Changing a nanobody against the sulfurtransferase complex subunit TusB

The target is TusB from Gammaproteobacteria: MPQLHLLNKFADHPRFTQCLNQTHAGDSIALTESGVLALPTGINWPEDVVIYALSADLEARGLSPLELPPFVHVIGYEQLVDLTLSTDKVVCW

The starting binder is a nanobody, numbered sequentially along its chain: QVQLQESGGGLVQAGGSLRLSCAASGTSRSIYRMGWYRQAPGKEREFVATIIDTVLKDYADSVKGRFTISRDNAKNTVYLQMNSLKPEDTAVYYCAVSLSNRNTDYNAMDYWGQGTQVTVSS

Modelled complex:
């Protein structure tokens, strides 16, 4: 069953690694708050997972979408709410 | 090997509606991106709509507001609701899918269906 992972921790946090280790094919990861800072760091993100980044958190931290891996989808708060409503299980890290 | 089967095409008068379906088989894996494309006689295949997950939808400008893409992940099926059809929507409609987020080129999808004819009479 696909899950949505909400990840608001930077890559040096133990929960970040735990989130990636528990993410399976078909899952989604939505990066929020400090989590968006991990995107330009060269992490090898899963290929069969949808990766989202919250636009407000990118803007607040001065990250341009051009600095992100090309497969990352920038979304607004409305789209994030829609994701949580359309997913059977949401896991917060 | 993913196999794609389109259905729902046909002949309809201008202003009418059609709903296309495309079922994916031959895999138990989640499909990352599903999309619809079309090719009119004498023209190159063009992008119509794409969907990732159930929420990330994108449309060609020519169909925005008239066409709606959706998907049912339990059935590995993508749909295209086509309303307010015009004669210029006449084309063979193709379903296509990608399994990996690394393929970001809409025109380089991994698997393609055989197509279903949509004809809109004036």

Every structure and every effect on binding described here is a computed prediction, not a measurement.

Step 1. Problem: Indicate whether changing Arg29 to Asn and Ser30 to Asp, in the binder's CDR1, raises, lowers or preserves predicted binding. Solution: It lowers it sharply, and we keep the starting design. Arg29 forms a salt bridge with target Asp48, while Ser30 only grazes target Gly26. The variant has no reliable placement on TusB. Removing a positive charge and adding a negative one near an acidic residue plausibly hurts, though we cannot separate the two effects.

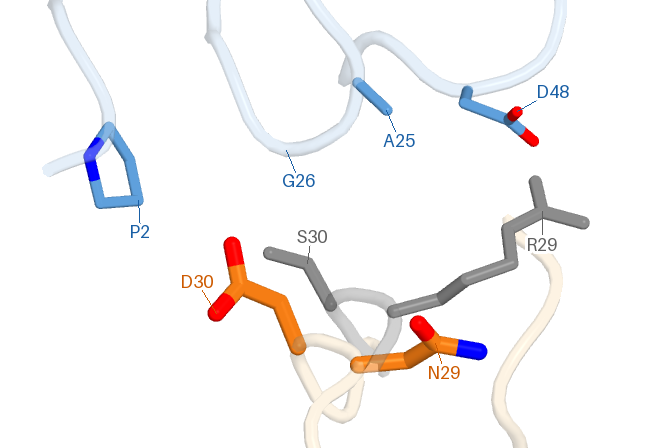
Arg29 to Asn and Ser30 to Asp near target Ala25, Gly26 and Asp48, with old side chains gray, new ones orange and target residues blue. Throughout, dashed lines are the polar contacts of just the one model drawn; the description keeps to bonds found in a majority of the models.

Step 2. Problem: Is the variant with Ser100 to Leu, in CDR3, expected to keep, gain or lose binding? Solution: It is likely to lose binding, so the starting design stays. Ser100 makes only glancing contact with target Glu47, and with leucine no dependable complex emerges. A larger, greasy side chain may fit poorly beside this acidic loop.

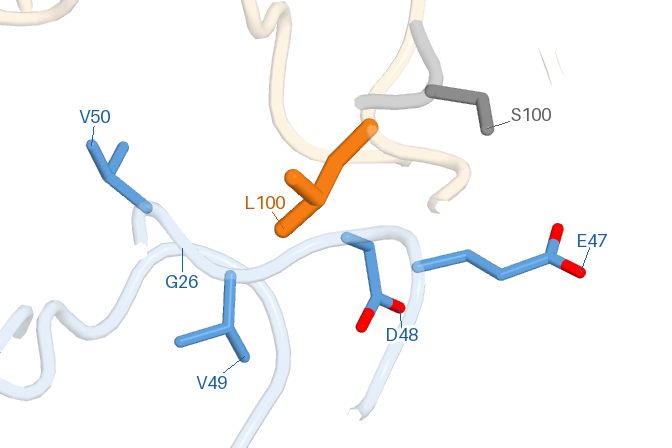
Ser100 to Leu, laid onto the earlier design's pose, near target Glu47, Asp48 and Val49.

Step 3. Problem: Are Thr54 to Arg in CDR2 and Arg102 to Gln in CDR3 bad news for the binder? Solution: Yes, very bad news for predicted binding, and both are dropped. Thr54 hydrogen-bonds to target Ser86. Arg102 hydrogen-bonds to target Asn44 and the backbone of Trp45, and lies against Glu47 and Phe71. The variant cannot be placed with confidence. Glutamine lacks arginine's reach and charge, but crowding at position 54 could also contribute.

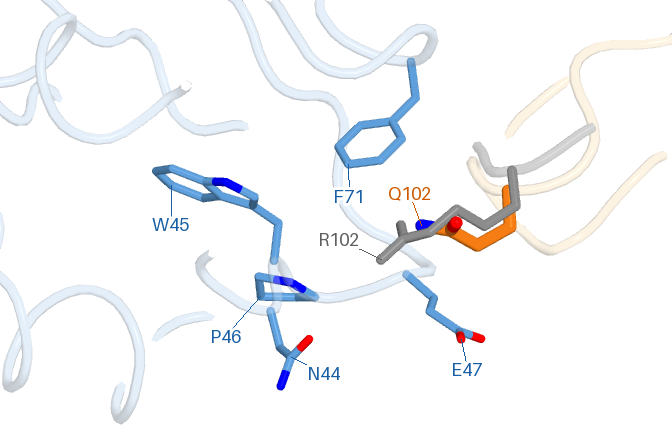
Arg102 to Gln beside target Asn44, Trp45, Glu47 and Phe71.

Step 4. Problem: What happens to binding with Tyr32 to Met in CDR1 and Arg102 to Asp in CDR3? Solution: It likely goes far down, so we take neither change. Tyr32 rests on target Val50 and hydrogen-bonds to His73, a bond that methionine is poorly equipped to make. Aspartate at 102 would bring a negative charge close to target Glu47. Either could explain why the variant finds no convincing binding position.

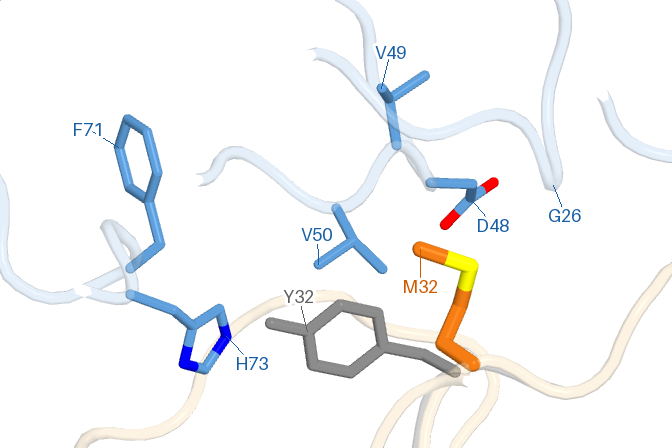
Tyr32 to Met near target Val49, Val50 and His73.

Step 5. Problem: Should Lys57 to Thr in CDR2 and Tyr106 to Pro in CDR3 go into an affinity-maturation round? Solution: Yes; the pair is predicted to boost binding and gives us the best design so far. Neither position touches the target consistently, before or after, but binder Ser100 gains a hydrogen bond to target Glu47. Proline may steady CDR3 in a useful shape, although the contacts do not tell us which change helps, or how.

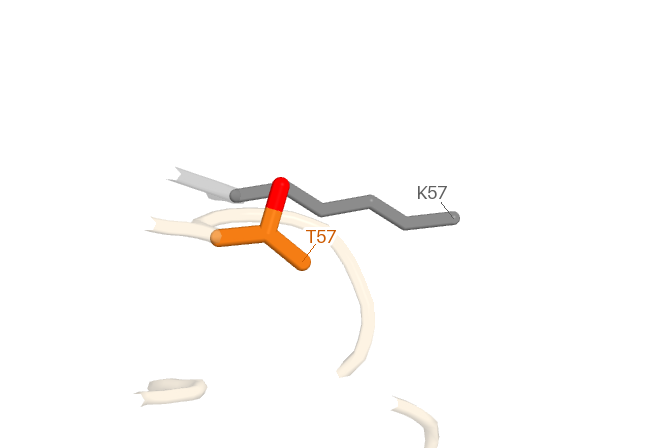
Lys57 to Thr, with no target residue close enough to be drawn.

Step 6. Problem: Indicate whether Val55 to Pro in CDR2, with Leu99 to Val in CDR3, raises, lowers or preserves predicted binding. Solution: It lowers it greatly, and the step 5 design stands. Val55 makes hydrophobic contact with Leu83 on a target helix, while Leu99 just brushes target Glu47 and Asp48. The variant's placement is uncertain. Proline restricts the backbone and could distort CDR2, though shortening Leu99 may matter too.

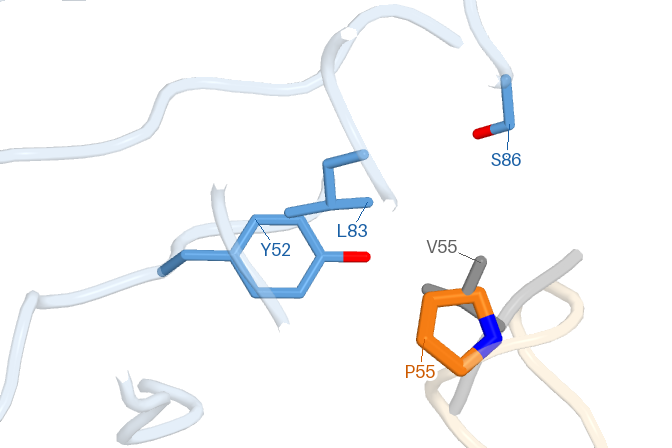
Val55 to Pro, laid onto the earlier design's pose, near target Tyr52, Leu83 and Ser86.

Step 7. Problem: Is the variant with Asn101 to Lys and Thr104 to Phe, both in CDR3, expected to keep, gain or lose binding? Solution: It is likely to lose a great deal, and we set it aside. Asn101 hydrogen-bonds to the target backbone at Pro46, Glu47 and Val49, and sits against Phe71. Thr104 leans on target Pro70 and Phe71. No trustworthy complex forms with the larger residues. Asparagine's short amide can both donate and accept hydrogen bonds, which lysine cannot copy, and phenylalanine may add crowding.

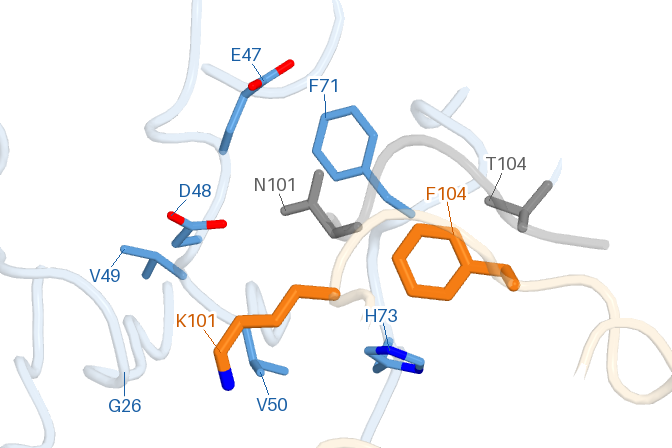
Asn101 to Lys and Thr104 to Phe near target Glu47, Val49 and Phe71.

Step 8. Problem: Are Leu99 to Ile and Asn101 to Arg, both in CDR3, bad news? Solution: Yes, predicted binding falls, so neither is kept. Ile99 gives up leucine's faint contacts, and Arg101 rests on target Val49 without asparagine's backbone bonds. Binder Ser100 and Arg102 lose their bonds to target Glu47 and Asn44, and binder Ile52 leaves target Val50. Gains elsewhere, including a salt bridge from binder Arg29 to target Asp48, apparently cannot repay the loosening of CDR3.

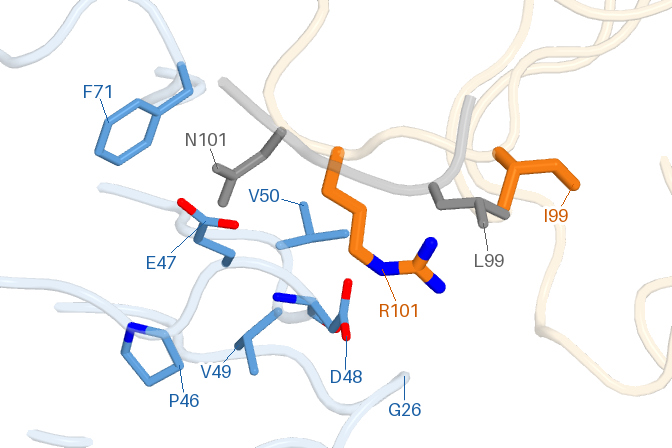
Leu99 to Ile and Asn101 to Arg near target Pro46, Glu47, Asp48 and Val49.

Step 9. Problem: What happens to binding with Leu56 to His in CDR2 and Ser100 to Asn in CDR3? Solution: It likely drops steeply, and the best design so far is unchanged. Leu56 nestles against target Tyr52 and His73, and Ser100 hydrogen-bonds to target Glu47. The variant has no well-defined position on TusB. Polar histidine may cover those rings less well than leucine, or asparagine may be too large for position 100.

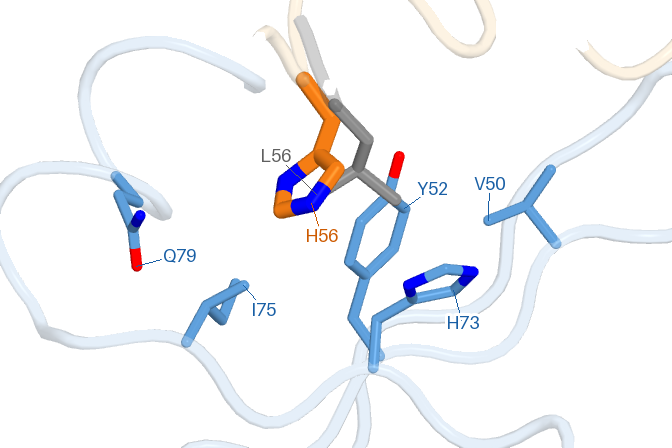
Leu56 to His near target Val50, Tyr52 and His73.

Step 10. Problem: Should Tyr32 to His in CDR1 and Asn101 to Ser in CDR3 go into the maturation round? Solution: No; together they seem to undermine predicted binding severely. His32 keeps the contact with target Val50 but loses the bond to His73. Ser101 touches target Asp48 and, of asparagine's backbone partners, retains only Val49. Binder Ser100 also loses its bond to target Glu47. Both replacements are polar, yet both may be too short to reach all the original partners.

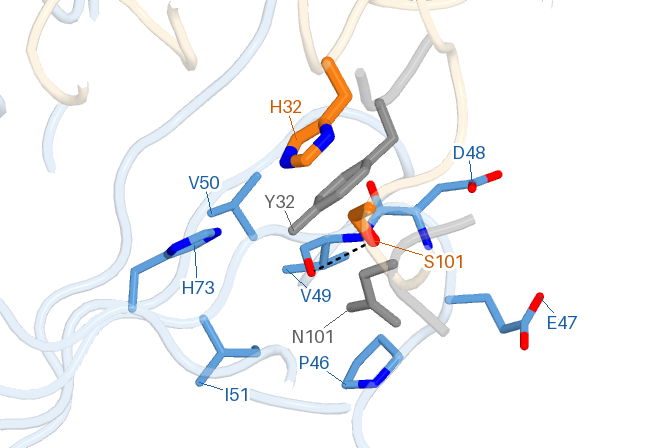
Tyr32 to His and Asn101 to Ser near target Glu47, Val49, Val50 and His73.

Step 11. Problem: Indicate whether Ile52 to Ala and Leu56 to Met, both in CDR2, raise, lower or preserve predicted binding. Solution: They lower it markedly and are discarded. Binder Ile52 covers target Val50, and Leu56 covers target Tyr52 and His73, all on the target's strands. The variant settles into no reliable arrangement. Alanine may leave a gap, and flexible methionine may fit less snugly than leucine.

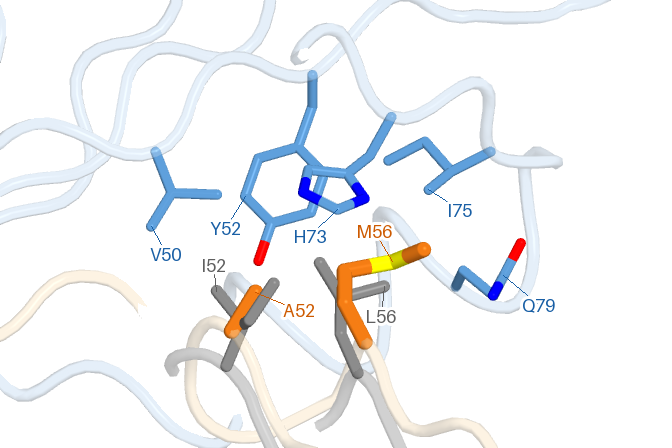
Ile52 to Ala and Leu56 to Met near target Val50, Tyr52 and His73.

Step 12. Problem: Is the variant with Tyr32 to Phe in CDR1 and Asn101 to Asp in CDR3 expected to keep, gain or lose binding? Solution: It is likely to lose heavily, so we keep neither change. The shapes hardly differ, yet the complex becomes uncertain. Phenylalanine lacks the hydroxyl for bonding to target His73. Aspartate's side chain cannot donate hydrogen bonds to backbone carbonyls, and it adds negative charge near target Glu47. Shape alone appears insufficient for at least one of these positions.

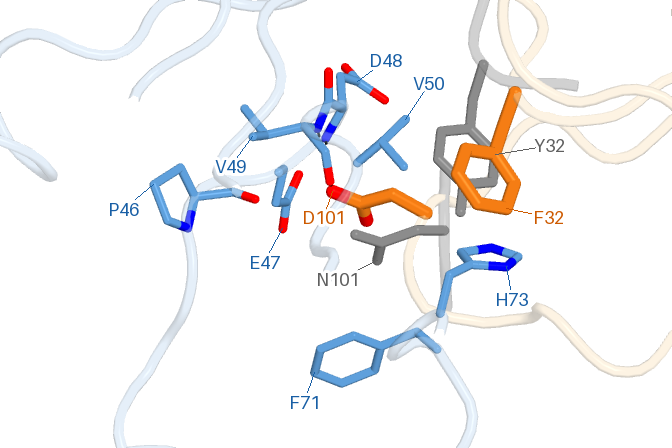
Tyr32 to Phe and Asn101 to Asp near target Pro46, Glu47, Val50 and His73.

Step 13. Problem: Are Thr54 to Ile in CDR2 and Thr104 to Pro in CDR3 bad news? Solution: Yes, the predicted loss is large, and both threonines stay. Ile54 presses against target Ser86, which Thr54 now only skims, and binder Val55 picks up target Tyr52. However, Pro104 loses threonine's contacts with target Pro70 and Phe71, and binder Ser100 loses its bond to target Glu47. A disturbed CDR3 may outweigh the extra CDR2 contact.

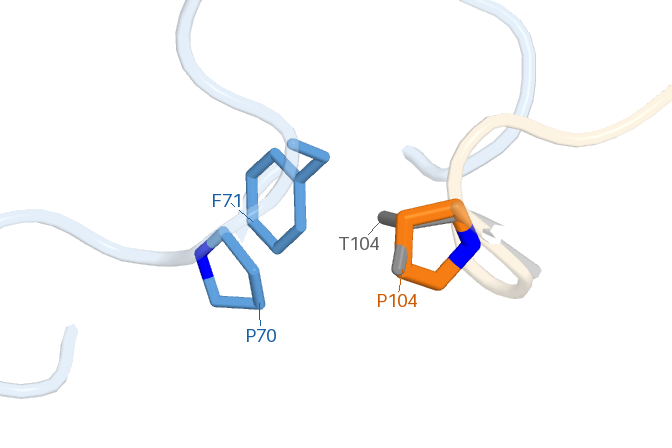
Thr104 to Pro beside target Pro70 and Phe71.

Step 14. Problem: What happens to binding with Arg102 to Val alone, in CDR3? Solution: It likely goes far down, and we retain arginine. The variant has no credible placement, and this time a single change is responsible. Valine can neither hydrogen-bond through its side chain to target Asn44 and Trp45 nor stretch along Glu47 and Phe71. With the glutamine and aspartate variants, this suggests that the site wants a long, positive hydrogen-bond donor.

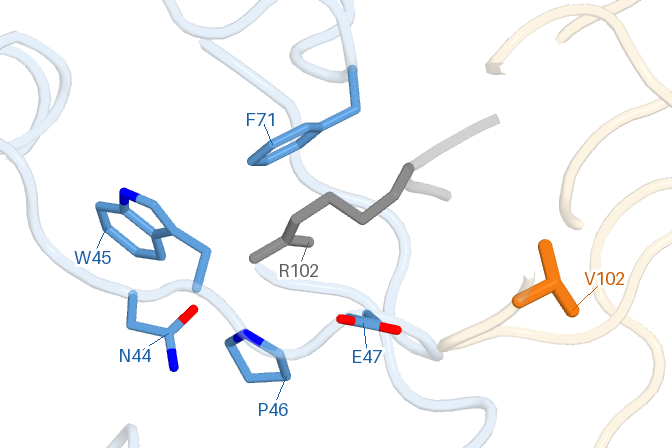
Arg102 to Val, laid onto the earlier design's pose, near target Asn44, Trp45, Glu47 and Phe71.

Step 15. Problem: Should Tyr32 to Ile, in CDR1, go into the maturation round? Solution: No; it is predicted to weaken binding. Ile32 touches target Asp48 and Val50 but makes no bond to His73. CDR2 gains some contacts, while binder Ser100 and Asn101 lose hydrogen bonds to the target's Pro46–Glu47 stretch. Tyrosine's ring and hydroxyl may therefore help hold the binder where CDR3 can engage.

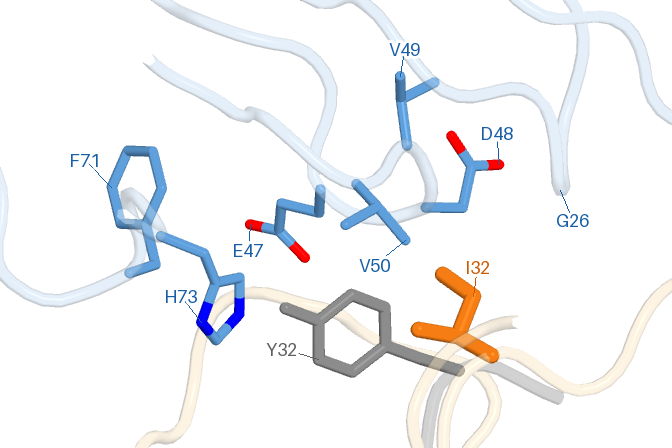
Tyr32 to Ile near target Asp48, Val50 and His73.

Step 16. Problem: Indicate whether Ser30 to Trp in CDR1 and Ile52 to Tyr in CDR2 raise, lower or preserve predicted binding. Solution: They raise it, and this becomes the best design so far. Ser30 by now touches target Ala25, and tryptophan spreads over both Ala25 and Gly26. The binder's new Tyr52 trades contact with target Val50 for His73. A broad ring plausibly suits a loop of such small residues, but this step cannot assign the credit.

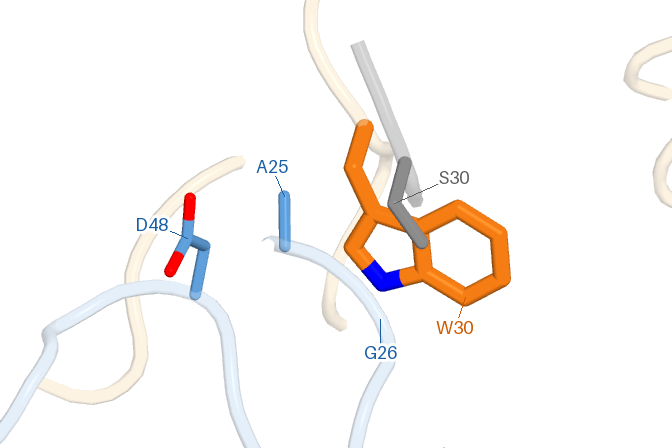
Ser30 to Trp beside target Ala25, Gly26 and Asp48.

Step 17. Problem: If the binder's Tyr52 goes back to Ile in CDR2, is the variant expected to keep, gain or lose binding? Solution: It is likely to gain, and we carry it forward. Position 52 leaves target His73 and returns to Val50, and binder Trp30 now also reaches target Asp48, although binder Asp53 loses a hydrogen bond to target Tyr52. This design differs from that of step 5 only by Trp30, so tryptophan earns the credit for step 16. Isoleucine seems the better match for the nonpolar Val50.

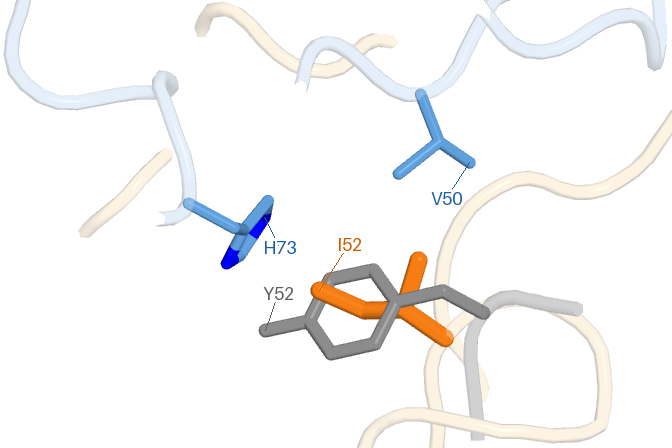
Binder Tyr52 to Ile beside target Val50 and His73.

Step 18. Problem: Are Leu99 to Met and Asn101 to Tyr, both in CDR3, bad news? Solution: Yes, predicted binding suffers badly, and the step 17 design stands. Leu99 is only lightly in touch with target Glu47 and Asp48, whereas Asn101 bonds to the backbone of target Pro46, Glu47 and Val49. The variant cannot be positioned reliably. A bulky ring probably cannot reproduce those close bonds, though methionine's share is unknown.

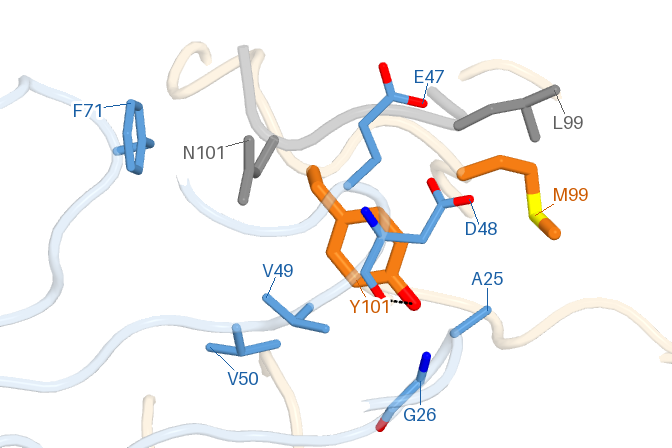
Leu99 to Met and Asn101 to Tyr near target Glu47, Asp48, Val49 and Phe71.

Step 19. Problem: What happens to binding with Ser100 to Thr, in CDR3? Solution: It likely stays put, and serine is retained. Threonine lies against target Glu47 where serine hydrogen-bonds to it. That bond thus appears dispensable, and, recalling leucine and asparagine, we may infer that small size matters more here.

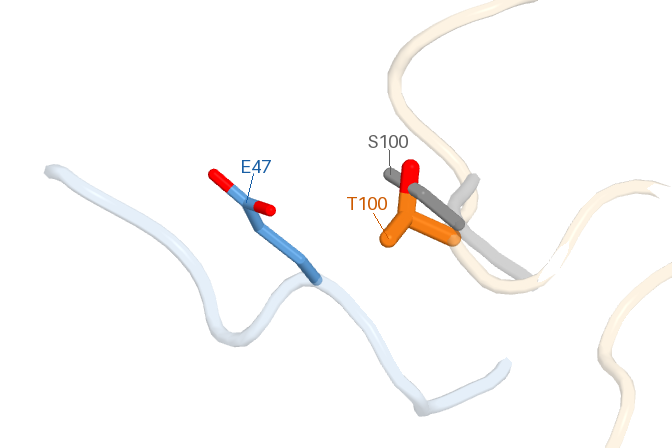
Ser100 to Thr beside target Glu47.

The best design overall comes from step 17 and carries Ser30 to Trp, Lys57 to Thr and Tyr106 to Pro. It has a confidently modelled interface and is predicted to bind far better than the start.

Its sequence is: QVQLQESGGGLVQAGGSLRLSCAASGTSRWIYRMGWYRQAPGKEREFVATIIDTVLTDYADSVKGRFTISRDNAKNTVYLQMNSLKPEDTAVYYCAVSLSNRNTDPNAMDYWGQGTQVTVSS

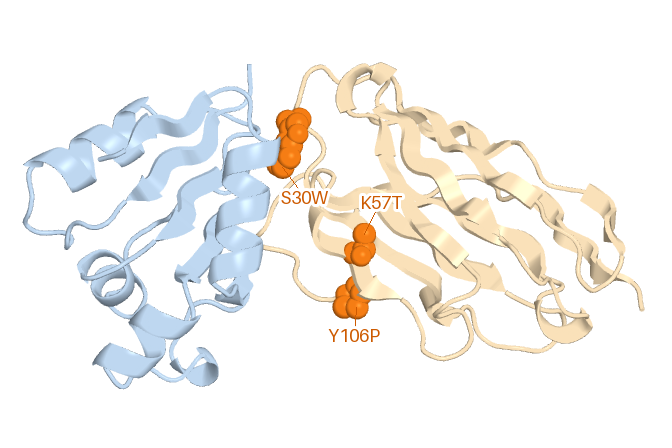
The final complex, with the target pale blue, the binder pale orange and the side chains that differ from the start as orange spheres.

What does TusB want from a binder? The predictions favor a CDR3 fitted closely to the target's Asn44–Val49 loop and to Pro70 and Phe71. Binder Arg102 supplies a long, positive hydrogen-bond donor, Asn101 a compact amide for the exposed backbone, and Thr104 a small side chain against Pro70 and Phe71. Position 100 does best with serine or threonine. The evidence for Asn101 and Thr104 comes only from paired changes.

Along the target's strands, the predictions favor binder Tyr32, which both covers Val49 and Val50 and bonds to His73. They also favor branched hydrophobic residues in CDR2, with Ile52 on target Val50, Leu56 on target Tyr52 and His73, and Val55 on the helical Leu83. A broad aromatic ring at binder position 30 adds contact with target Ala25, Gly26 and Asp48, and Thr57 and Pro106 help as a pair without steady contact of their own.

The predictions argue against replacing Tyr32 or Arg102 and against bulk at position 100. From paired changes, they also caution against replacing Asn101, adding acidic residues near target Glu47 and Asp48, or putting proline at the contacting positions 55 and 104.